Variants of a nanobody against an Id-2-related protein

The target is DNA-binding protein inhibitor Id-2-related protein, with this sequence: MSYTPELVAELEVLRQFNLENLQEGLKVHHDASPATIAAFARLHAKGLITQADGGYLTSLGRDAAEQTQTLLTILGEAATA

The starting nanobody, numbered sequentially along its chain, is: QVQLVESGGGLVQAGGSLRLSCAASGFTIRTLSVAWFRRAPGKEREFVAAISASGRYTFYTDSVKGRFTISRDHAKNTVSLQMNSLRPEDTAVYYCATRSTKDNKNYWGQGTRVTVSA

Predicted starting complex, target first:
Amino acid sequence: MSYTPELVAELEVLRQFNLENLQEGLKVHHDASPATIAAFARLHAKGLITQADGGYLTSLGRDAAEQTQTLLTILGEAATA
Amino acid sequence: QVQLVESGGGLVQAGGSLRLSCAASGFTIRTLSVAWFRRAPGKEREFVAAISASGRYTFYTDSVKGRFTISRDHAKNTVSLQMNSLRPEDTAVYYCATRSTKDNKNYWGQGTRVTVSA
Repeated sequence: MSYTPELVAELEVLRQFNLENLQEGLKVHHDASPATIAAFARLHAKGLITQADGGYLTSLGRDAAEQTQTLLTILGEAATA
Repeated sequence: QVQLVESGGGLVQAGGSLRLSCAASGFTIRTLSVAWFRRAPGKEREFVAAISASGRYTFYTDSVKGRFTISRDHAKNTVSLQMNSLRPEDTAVYYCATRSTKDNKNYWGQGTRVTVSA
């Protein structure tokens, strides 16, 4: 089973949060794609962010975002110097 | 202006220890995860260890687990790799990398050479 577009959109949102300054939240812009707007709403429904259009990470959201960002660092670009 | 700089490499006998350091210039890595990779002669770059932004999660490739320890110092804006019980197969150029949340791109240092003699 491959990653769904919905799951990928949620991961894209999680990777953007500033993990060391939890006062720095995110908010979806009114002209964002419908997929992005829906991803914020799904993350809110899952209890990862504080508002349907963004806000701050919850405790669960912080854990998920931290693991997402670390995974992306590990996977990085292909092995070139 | 955004740079990572590795230091601490050198020549060491098998069984010895080295401590590598990764420092950022022109930005902070306190808010970012950091990974160490290495490239041995004639080989592709391989993952060695990673540490999450908070320092709460650490990861190691199997061949270094129990011998290498990744740590971070938020006050000094640095990440370190303590390498113990070094083996000749650990000989490589070691690179640190981080991923920016703003442009979603890995930034790499120029590397520091570690040579482990038998």

All structures and binding changes here are computed predictions, not measurements.

The first mutant is R56L/F59L/T101D, with two replacements in the binder's CDR2 loop and one in CDR3. The starting design cannot be placed reliably on the target, so what its residues touch is unknown. In the prediction, the trio appears to compromise binding relative to the baseline, meaning the best design so far. The mutant cannot be placed either, and no single replacement can be blamed.

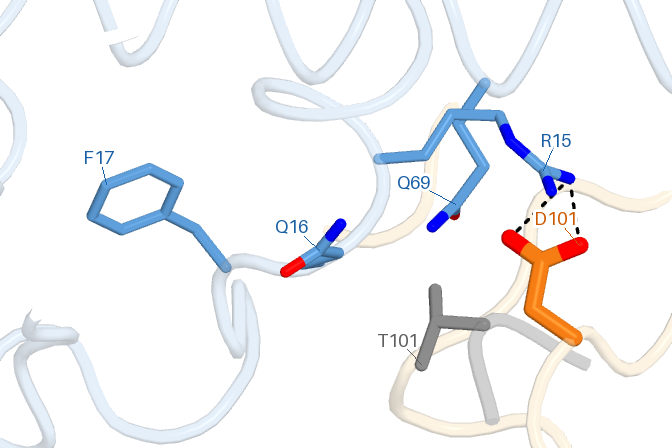
T101D is shown with the old side chain in gray, the new one in orange, and target Arg15, Gln16, Phe17 and Gln69 in blue. Dashes in these pictures mark polar contacts in a single prediction; the description keeps to bonds found in a majority of the models.

R30N/S33L/S52R removes a charge from CDR1 and enlarges two serines, all without known partners. With these replacements, the modelled association seems to deteriorate. No dependable structure emerges to say why.

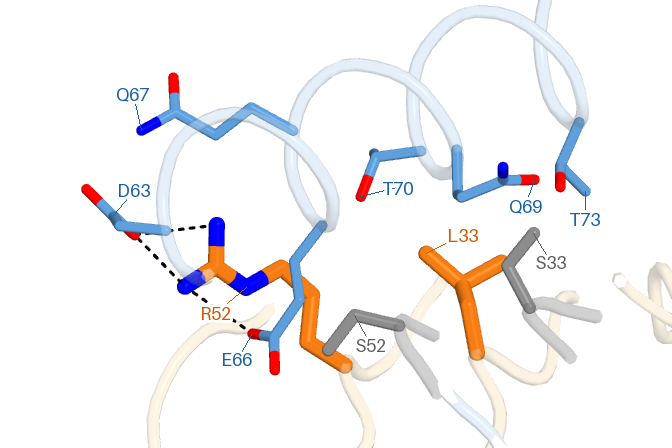
S52R and S33L are shown with target residues including Glu66, Gln69 and Thr70.

A35N puts a polar amide in place of a CDR1 methyl group whose contacts are unknown. This mutant is predicted to underperform the baseline. The position may have little room, but the binding geometry is too uncertain to confirm that.

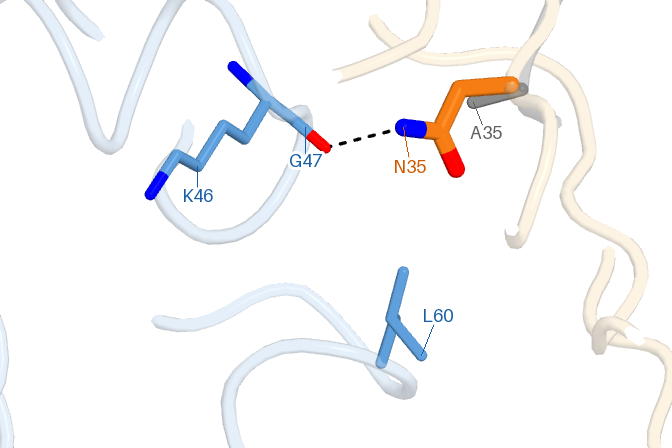
A35N is shown with target Lys46, Gly47 and Leu60, the old binder laid onto the new pose.

S33Y swaps binder Ser33, which has no assigned contacts, for a large aromatic residue. The change seems to hurt predicted binding. The complex remains ill defined, so excess bulk is only a possible reason.

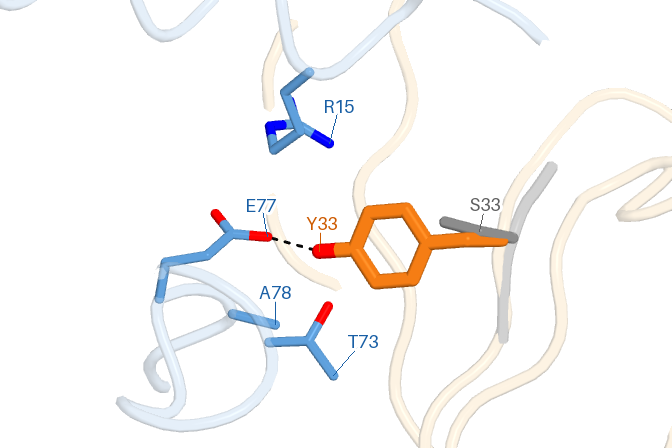
S33Y is shown with target Arg15, Thr73 and Glu77, the old binder laid onto the new pose.

S33Q/A35N/S54K lengthens three small side chains, again with no known partners. The likely effect is that computed binding gets weaker. That agrees with A35N alone, although no trustworthy structure separates the three contributions.

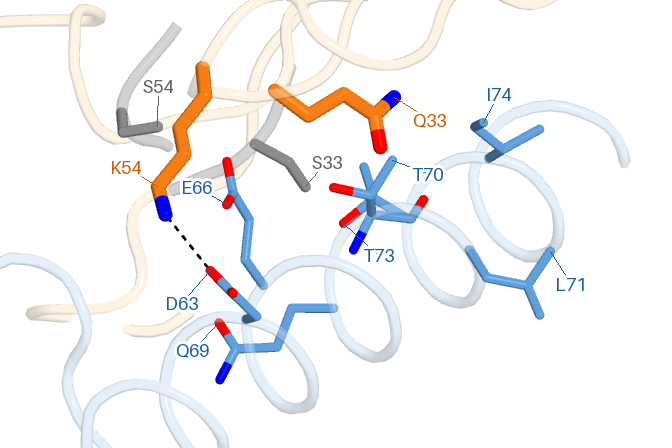
S33Q and S54K are shown with target residues including Asp63, Glu66 and Thr70.

S33I/S54V/R99Q makes two serines branched and hydrophobic and removes a CDR3 charge, at positions whose contacts are undetermined. Predicted affinity is seemingly lower than the baseline's. There are no reliable contacts to explain the drop.

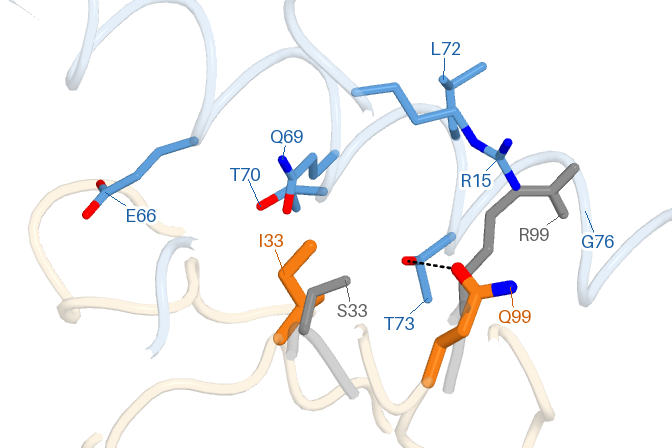
S33I and R99Q are shown with target residues including Gln69, Leu72 and Thr73.

A50S adds a hydroxyl to a CDR2 alanine with no assigned partner. In the calculation, it appears to be neutral. The binder still has no clear position, and the starting design remains the baseline.

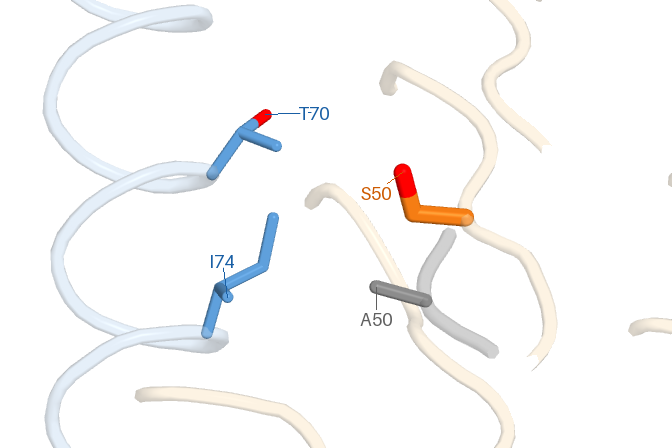
A50S is shown with target Thr70 and Ile74.

T31G strips the side chain from binder Thr31 in CDR1, whose contacts are likewise unknown. With T31G, the modelled association seems to improve, and this mutant becomes the baseline. The binder now takes up a credible position, with Gly31 just grazing target Leu19, Glu20 and Gln69. Since glycine offers so little contact, the gain may come from removing an obstruction or letting the loop bend more freely.

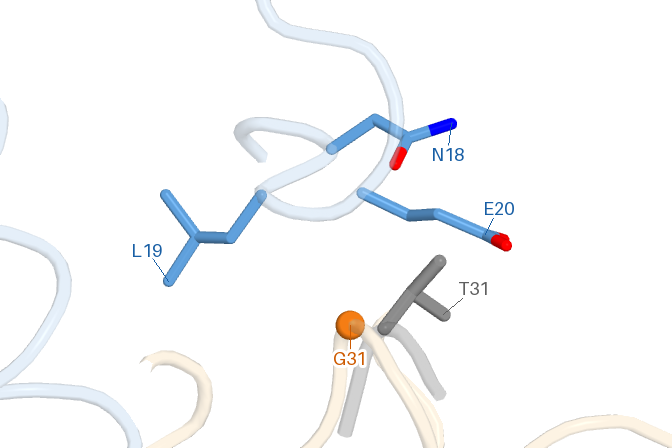
T31G is shown with target Asn18, Leu19 and Glu20.

A53V enlarges binder Ala53 in CDR2, which rests against target Leu19 and Glu66 and hydrogen bonds to that glutamate through its backbone. The mutant is predicted to fall short of the baseline. Valine touches both residues but loses the bond. Elsewhere, binder Tyr57 leaves target Gln67, while binder Ser33 and Arg99 gain contacts with target Gln69. The branched side chain probably nudges CDR2 out of register with the target helix.

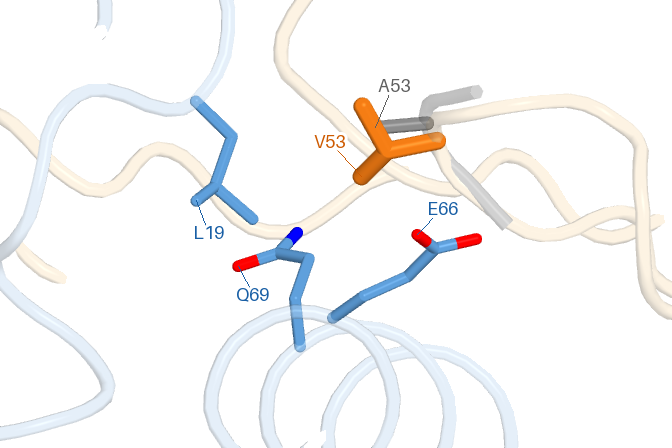
A53V is shown with target Leu19, Glu66 and Gln69.

T101V exchanges a hydroxyl for a methyl on binder Thr101, whose backbone hydrogen bonds to target Arg15. The change seems to do nothing to predicted binding and is not kept. Valine preserves the bond and adds contact with target Gln16. A backbone interaction plausibly tolerates either of these similarly shaped side chains.

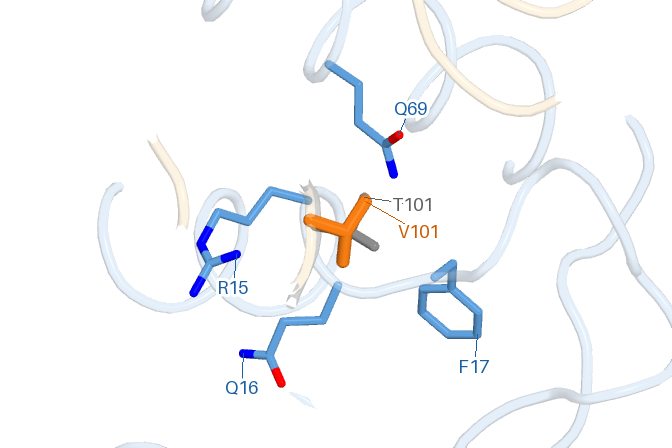
T101V is shown with target Arg15, Gln16, Phe17 and Gln69.

R56N/Y57T/R99H alters three interface residues. Binder Arg56 forms a salt bridge with target Asp63, and binder Tyr57 hydrogen bonds to the same aspartate while lying against target Glu66 and Gln67. Binder Arg99 leans on target Leu72 and Thr73. The expected effect is that binding gets weaker. Asn56 has no lasting contact, Thr57 only brushes target Gln67, and binder Ala53 loses its backbone bond to target Glu66. His99 still touches target Leu72 and makes a backbone bond to Thr73, while binder Thr101 settles against target Arg15. Shorter side chains in CDR2 may fail to reach the helix, though no replacement is isolated here.

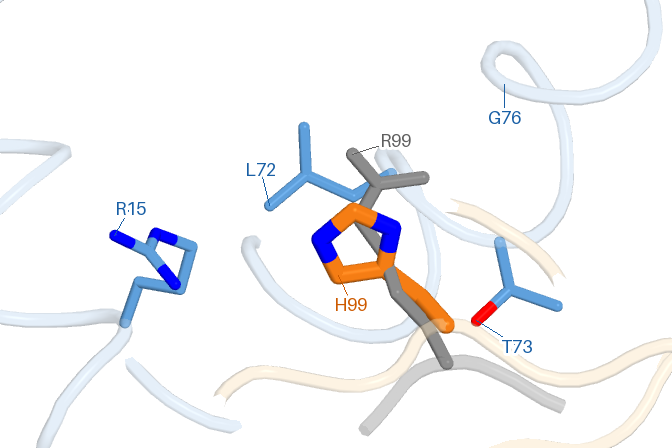
R99H is shown with target Arg15, Leu72, Thr73 and Gly76.

A35Y puts an aromatic ring on binder Ala35, which only just reaches target Thr73. Predicted affinity is seemingly far lower than the baseline's, and the binder no longer has a reliable placement. Together with A35N, this suggests that the space here suits little more than a methyl group.

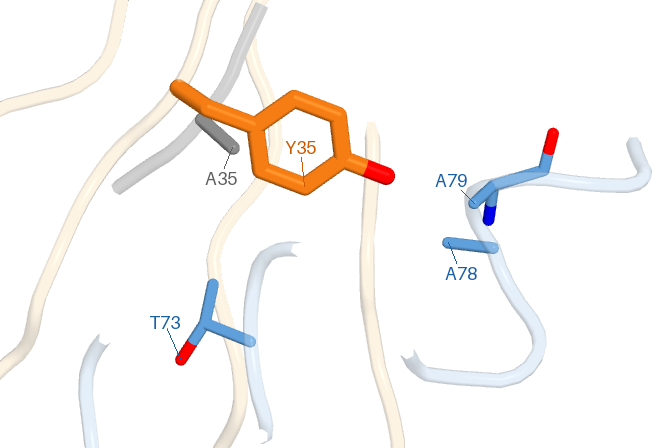
A35Y is shown with target Thr73, Ala78 and Ala79.

A50R introduces a long, charged side chain where binder Ala50 sits against target Ile74. In the prediction, it appears to compromise binding severely, and no convincing complex remains. Serine was tolerated in the starting design, so the likely trouble is fitting so much bulk and charge against a hydrophobic residue.

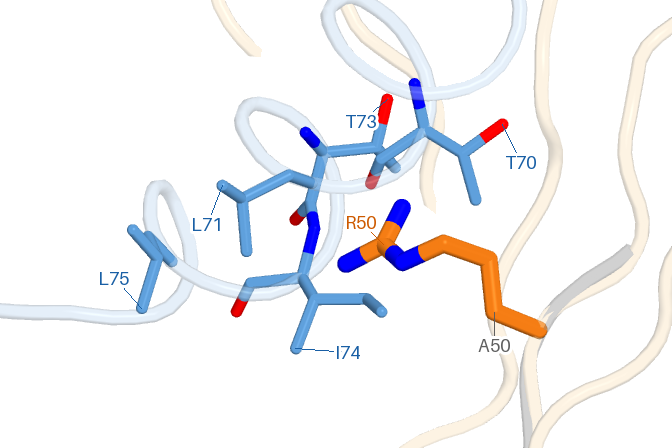
A50R is shown with target Thr70, Leu71 and Ile74, the mutant laid onto the earlier design's pose.

G31N adds a side chain to binder Gly31, which lightly touches target Leu19, Glu20 and Gln69. With G31N, the modelled association seems to deteriorate. Asn31 rests on target Leu19 and hydrogen bonds to its backbone and to target Arg62. Nearby, binder Leu32 meets target Glu20 and binder Ser33 rearranges its bonds to target Gln69, but binder Ser52 loses its hold on target Glu66. Both threonine and asparagine trail glycine, so a side chain here may shift the binder at a cost that new bonds do not repay.

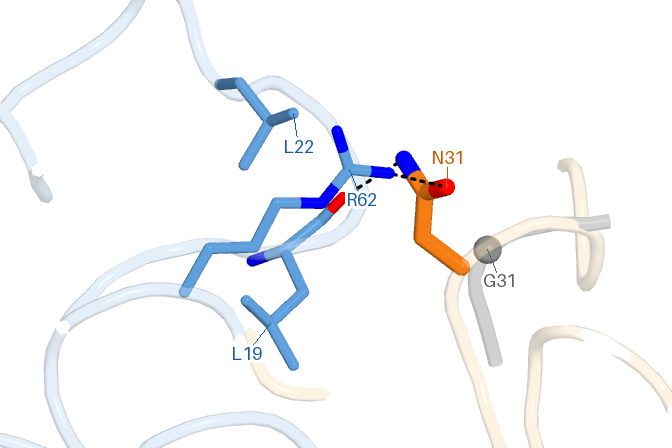
G31N is shown with target Leu19, Leu22 and Arg62, the old binder laid onto the new pose.

A53S adds a hydroxyl to binder Ala53, which contacts target Leu19 and Glu66. The mutant is predicted to match the baseline, which stays as it is. Serine keeps the backbone bond to Glu66 and adds a side-chain bond, but gives up alanine's packing. The trade seems even, and the contrast with valine suggests that small size is what matters.

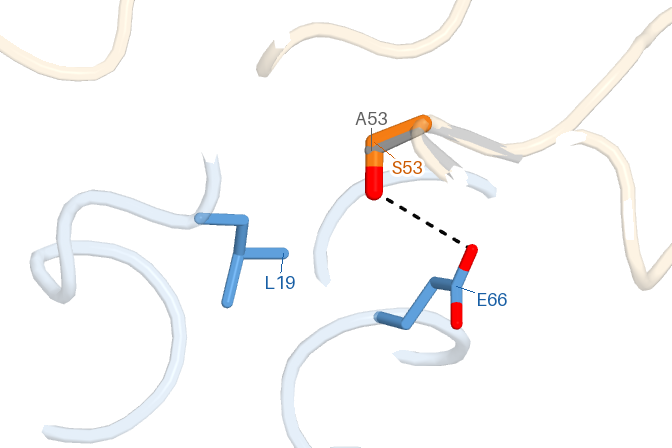
A53S is shown with target Leu19 and Glu66.

N106M replaces binder Asn106 in CDR3, which hydrogen bonds to the backbone of target Thr73 and Gly76 and lies against that glycine. The change seems to help predicted binding, and it joins T31G in the baseline. Methionine stretches across target Thr73, Gly76 and Glu77, and its backbone bonds to Glu77. A longer, flexible side chain may cover the end of the target helix well enough to outweigh the lost amide bonds.

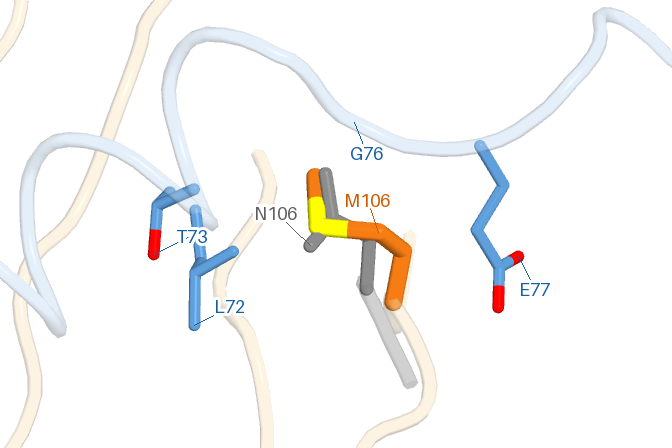
N106M is shown with target Leu72, Thr73, Gly76 and Glu77.

S33N/F59Y/M106N changes one residue in each CDR. Binder Ser33 touches target Thr70 and hydrogen bonds to Thr73 and the Gln69 backbone. Binder Phe59 covers target Thr70 and Ile74, and binder Met106 spans the helix end. The likely effect is that computed binding gets weaker. Asn33 keeps serine's contacts, but Tyr59 loses target Ile74 and Asn106 holds only target Thr73. Binder Ala53 and Ser54 also lose their backbone bonds to target Glu66, and binder Tyr57 leaves target Gln67. Undoing N106M probably contributes, though the loosening of CDR2 could matter as much.

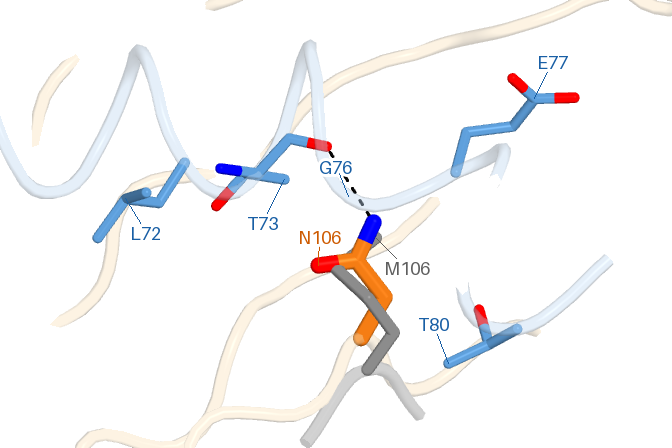
M106N is shown with target residues including Thr73, Gly76 and Glu77.

T28S/S33A/M106Q alters binder Thr28, which skims target Glu20, along with Ser33, bonded to target Gln69 and Thr73, and Met106, lying over target Thr73, Gly76 and Glu77. Predicted affinity is seemingly higher than the baseline's, and all three replacements are carried forward. Ser28 hydrogen bonds to target Glu20, Ala33 fits against target Thr70 and Thr73, and Gln106 bonds to the target's Thr73 backbone while touching Gly76. A close approach between two positive charges, binder Arg56 and target Arg62, also disappears. Any of these could contribute, so the credit belongs to the set.

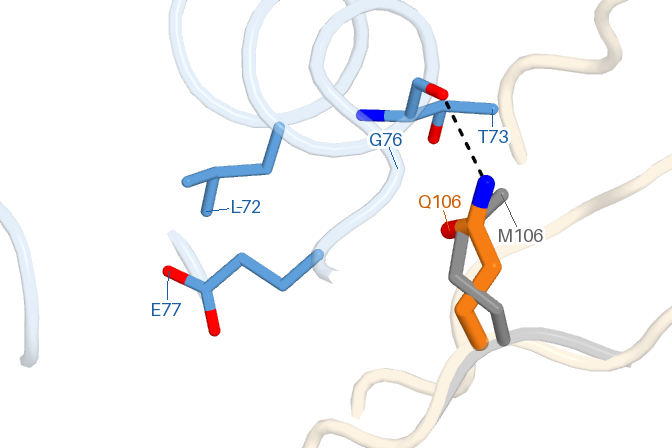
M106Q is shown with target Leu72, Thr73, Gly76 and Glu77.

R30N removes the charge from binder Arg30, which lies against target Glu20 and forms a salt bridge with it. In the calculation, it appears to be neutral, so arginine stays. Asn30 still touches Glu20 without the bridge, and binder Gln106 loses contact with target Gly76. The bridge may be worth little, as is common for charge pairs exposed to water.

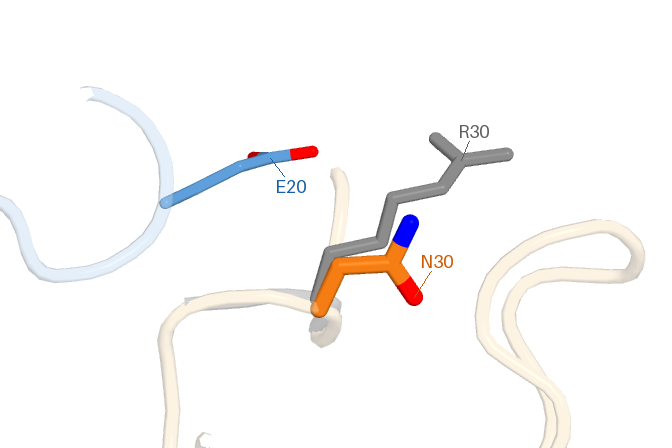
R30N is shown with target Glu20.

The best design overall carries T28S/T31G/S33A/N106Q and is predicted to bind far better than the start, with moderate confidence in its modelled interface. Its sequence is: QVQLVESGGGLVQAGGSLRLSCAASGFSIRGLAVAWFRRAPGKEREFVAAISASGRYTFYTDSVKGRFTISRDHAKNTVSLQMNSLRPEDTAVYYCATRSTKDNKQYWGQGTRVTVSA

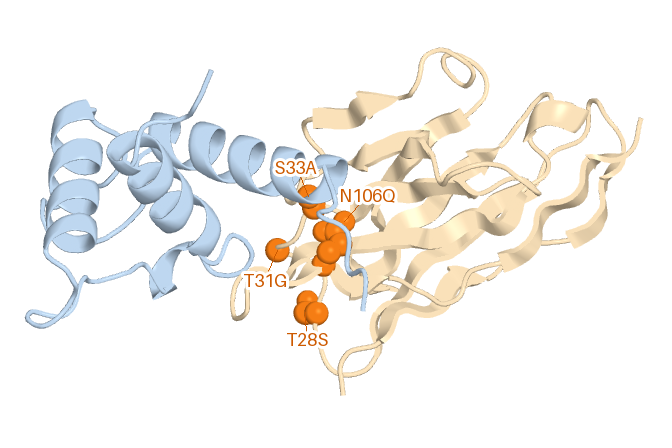
The whole final complex is shown with the target in pale blue, the binder in pale orange, and side chains that differ from the start as orange spheres.

The predictions favor a binder that fits closely along the target helix from Asp63 to Ile74. CDR2 carries much of that interface. Binder Ser52, Ala53 and Ser54 hydrogen bond to target Glu66, and several poorer mutants lose part of this network. Binder Arg56 supplies a positive charge for target Asp63, and binder Tyr57 lays a ring against target Glu66 and Gln67. Farther along, binder Phe47, Ala50 and Phe59 give target Ile74 a hydrophobic surface.

Close to the target, the predictions favor small binder residues: glycine at 31, alanine at 35, and alanine or serine at 33, 50 and 53. At binder position 106, they favor reach over the helix end, supplied by methionine or, with weaker evidence because it comes only in combination, glutamine. Binder Arg99 adds contact with target Leu72, and binder Ser28 with target Glu20. There is some freedom at binder positions 30 and 101, which accept asparagine and valine respectively.

The main things to avoid, by these predictions, are a bulky residue at binder position 35 and a long, charged one at 50. Threonine or asparagine at 31, large side chains at 33, branching at 53, and shortening 56, 57 and 99 together are also disfavored.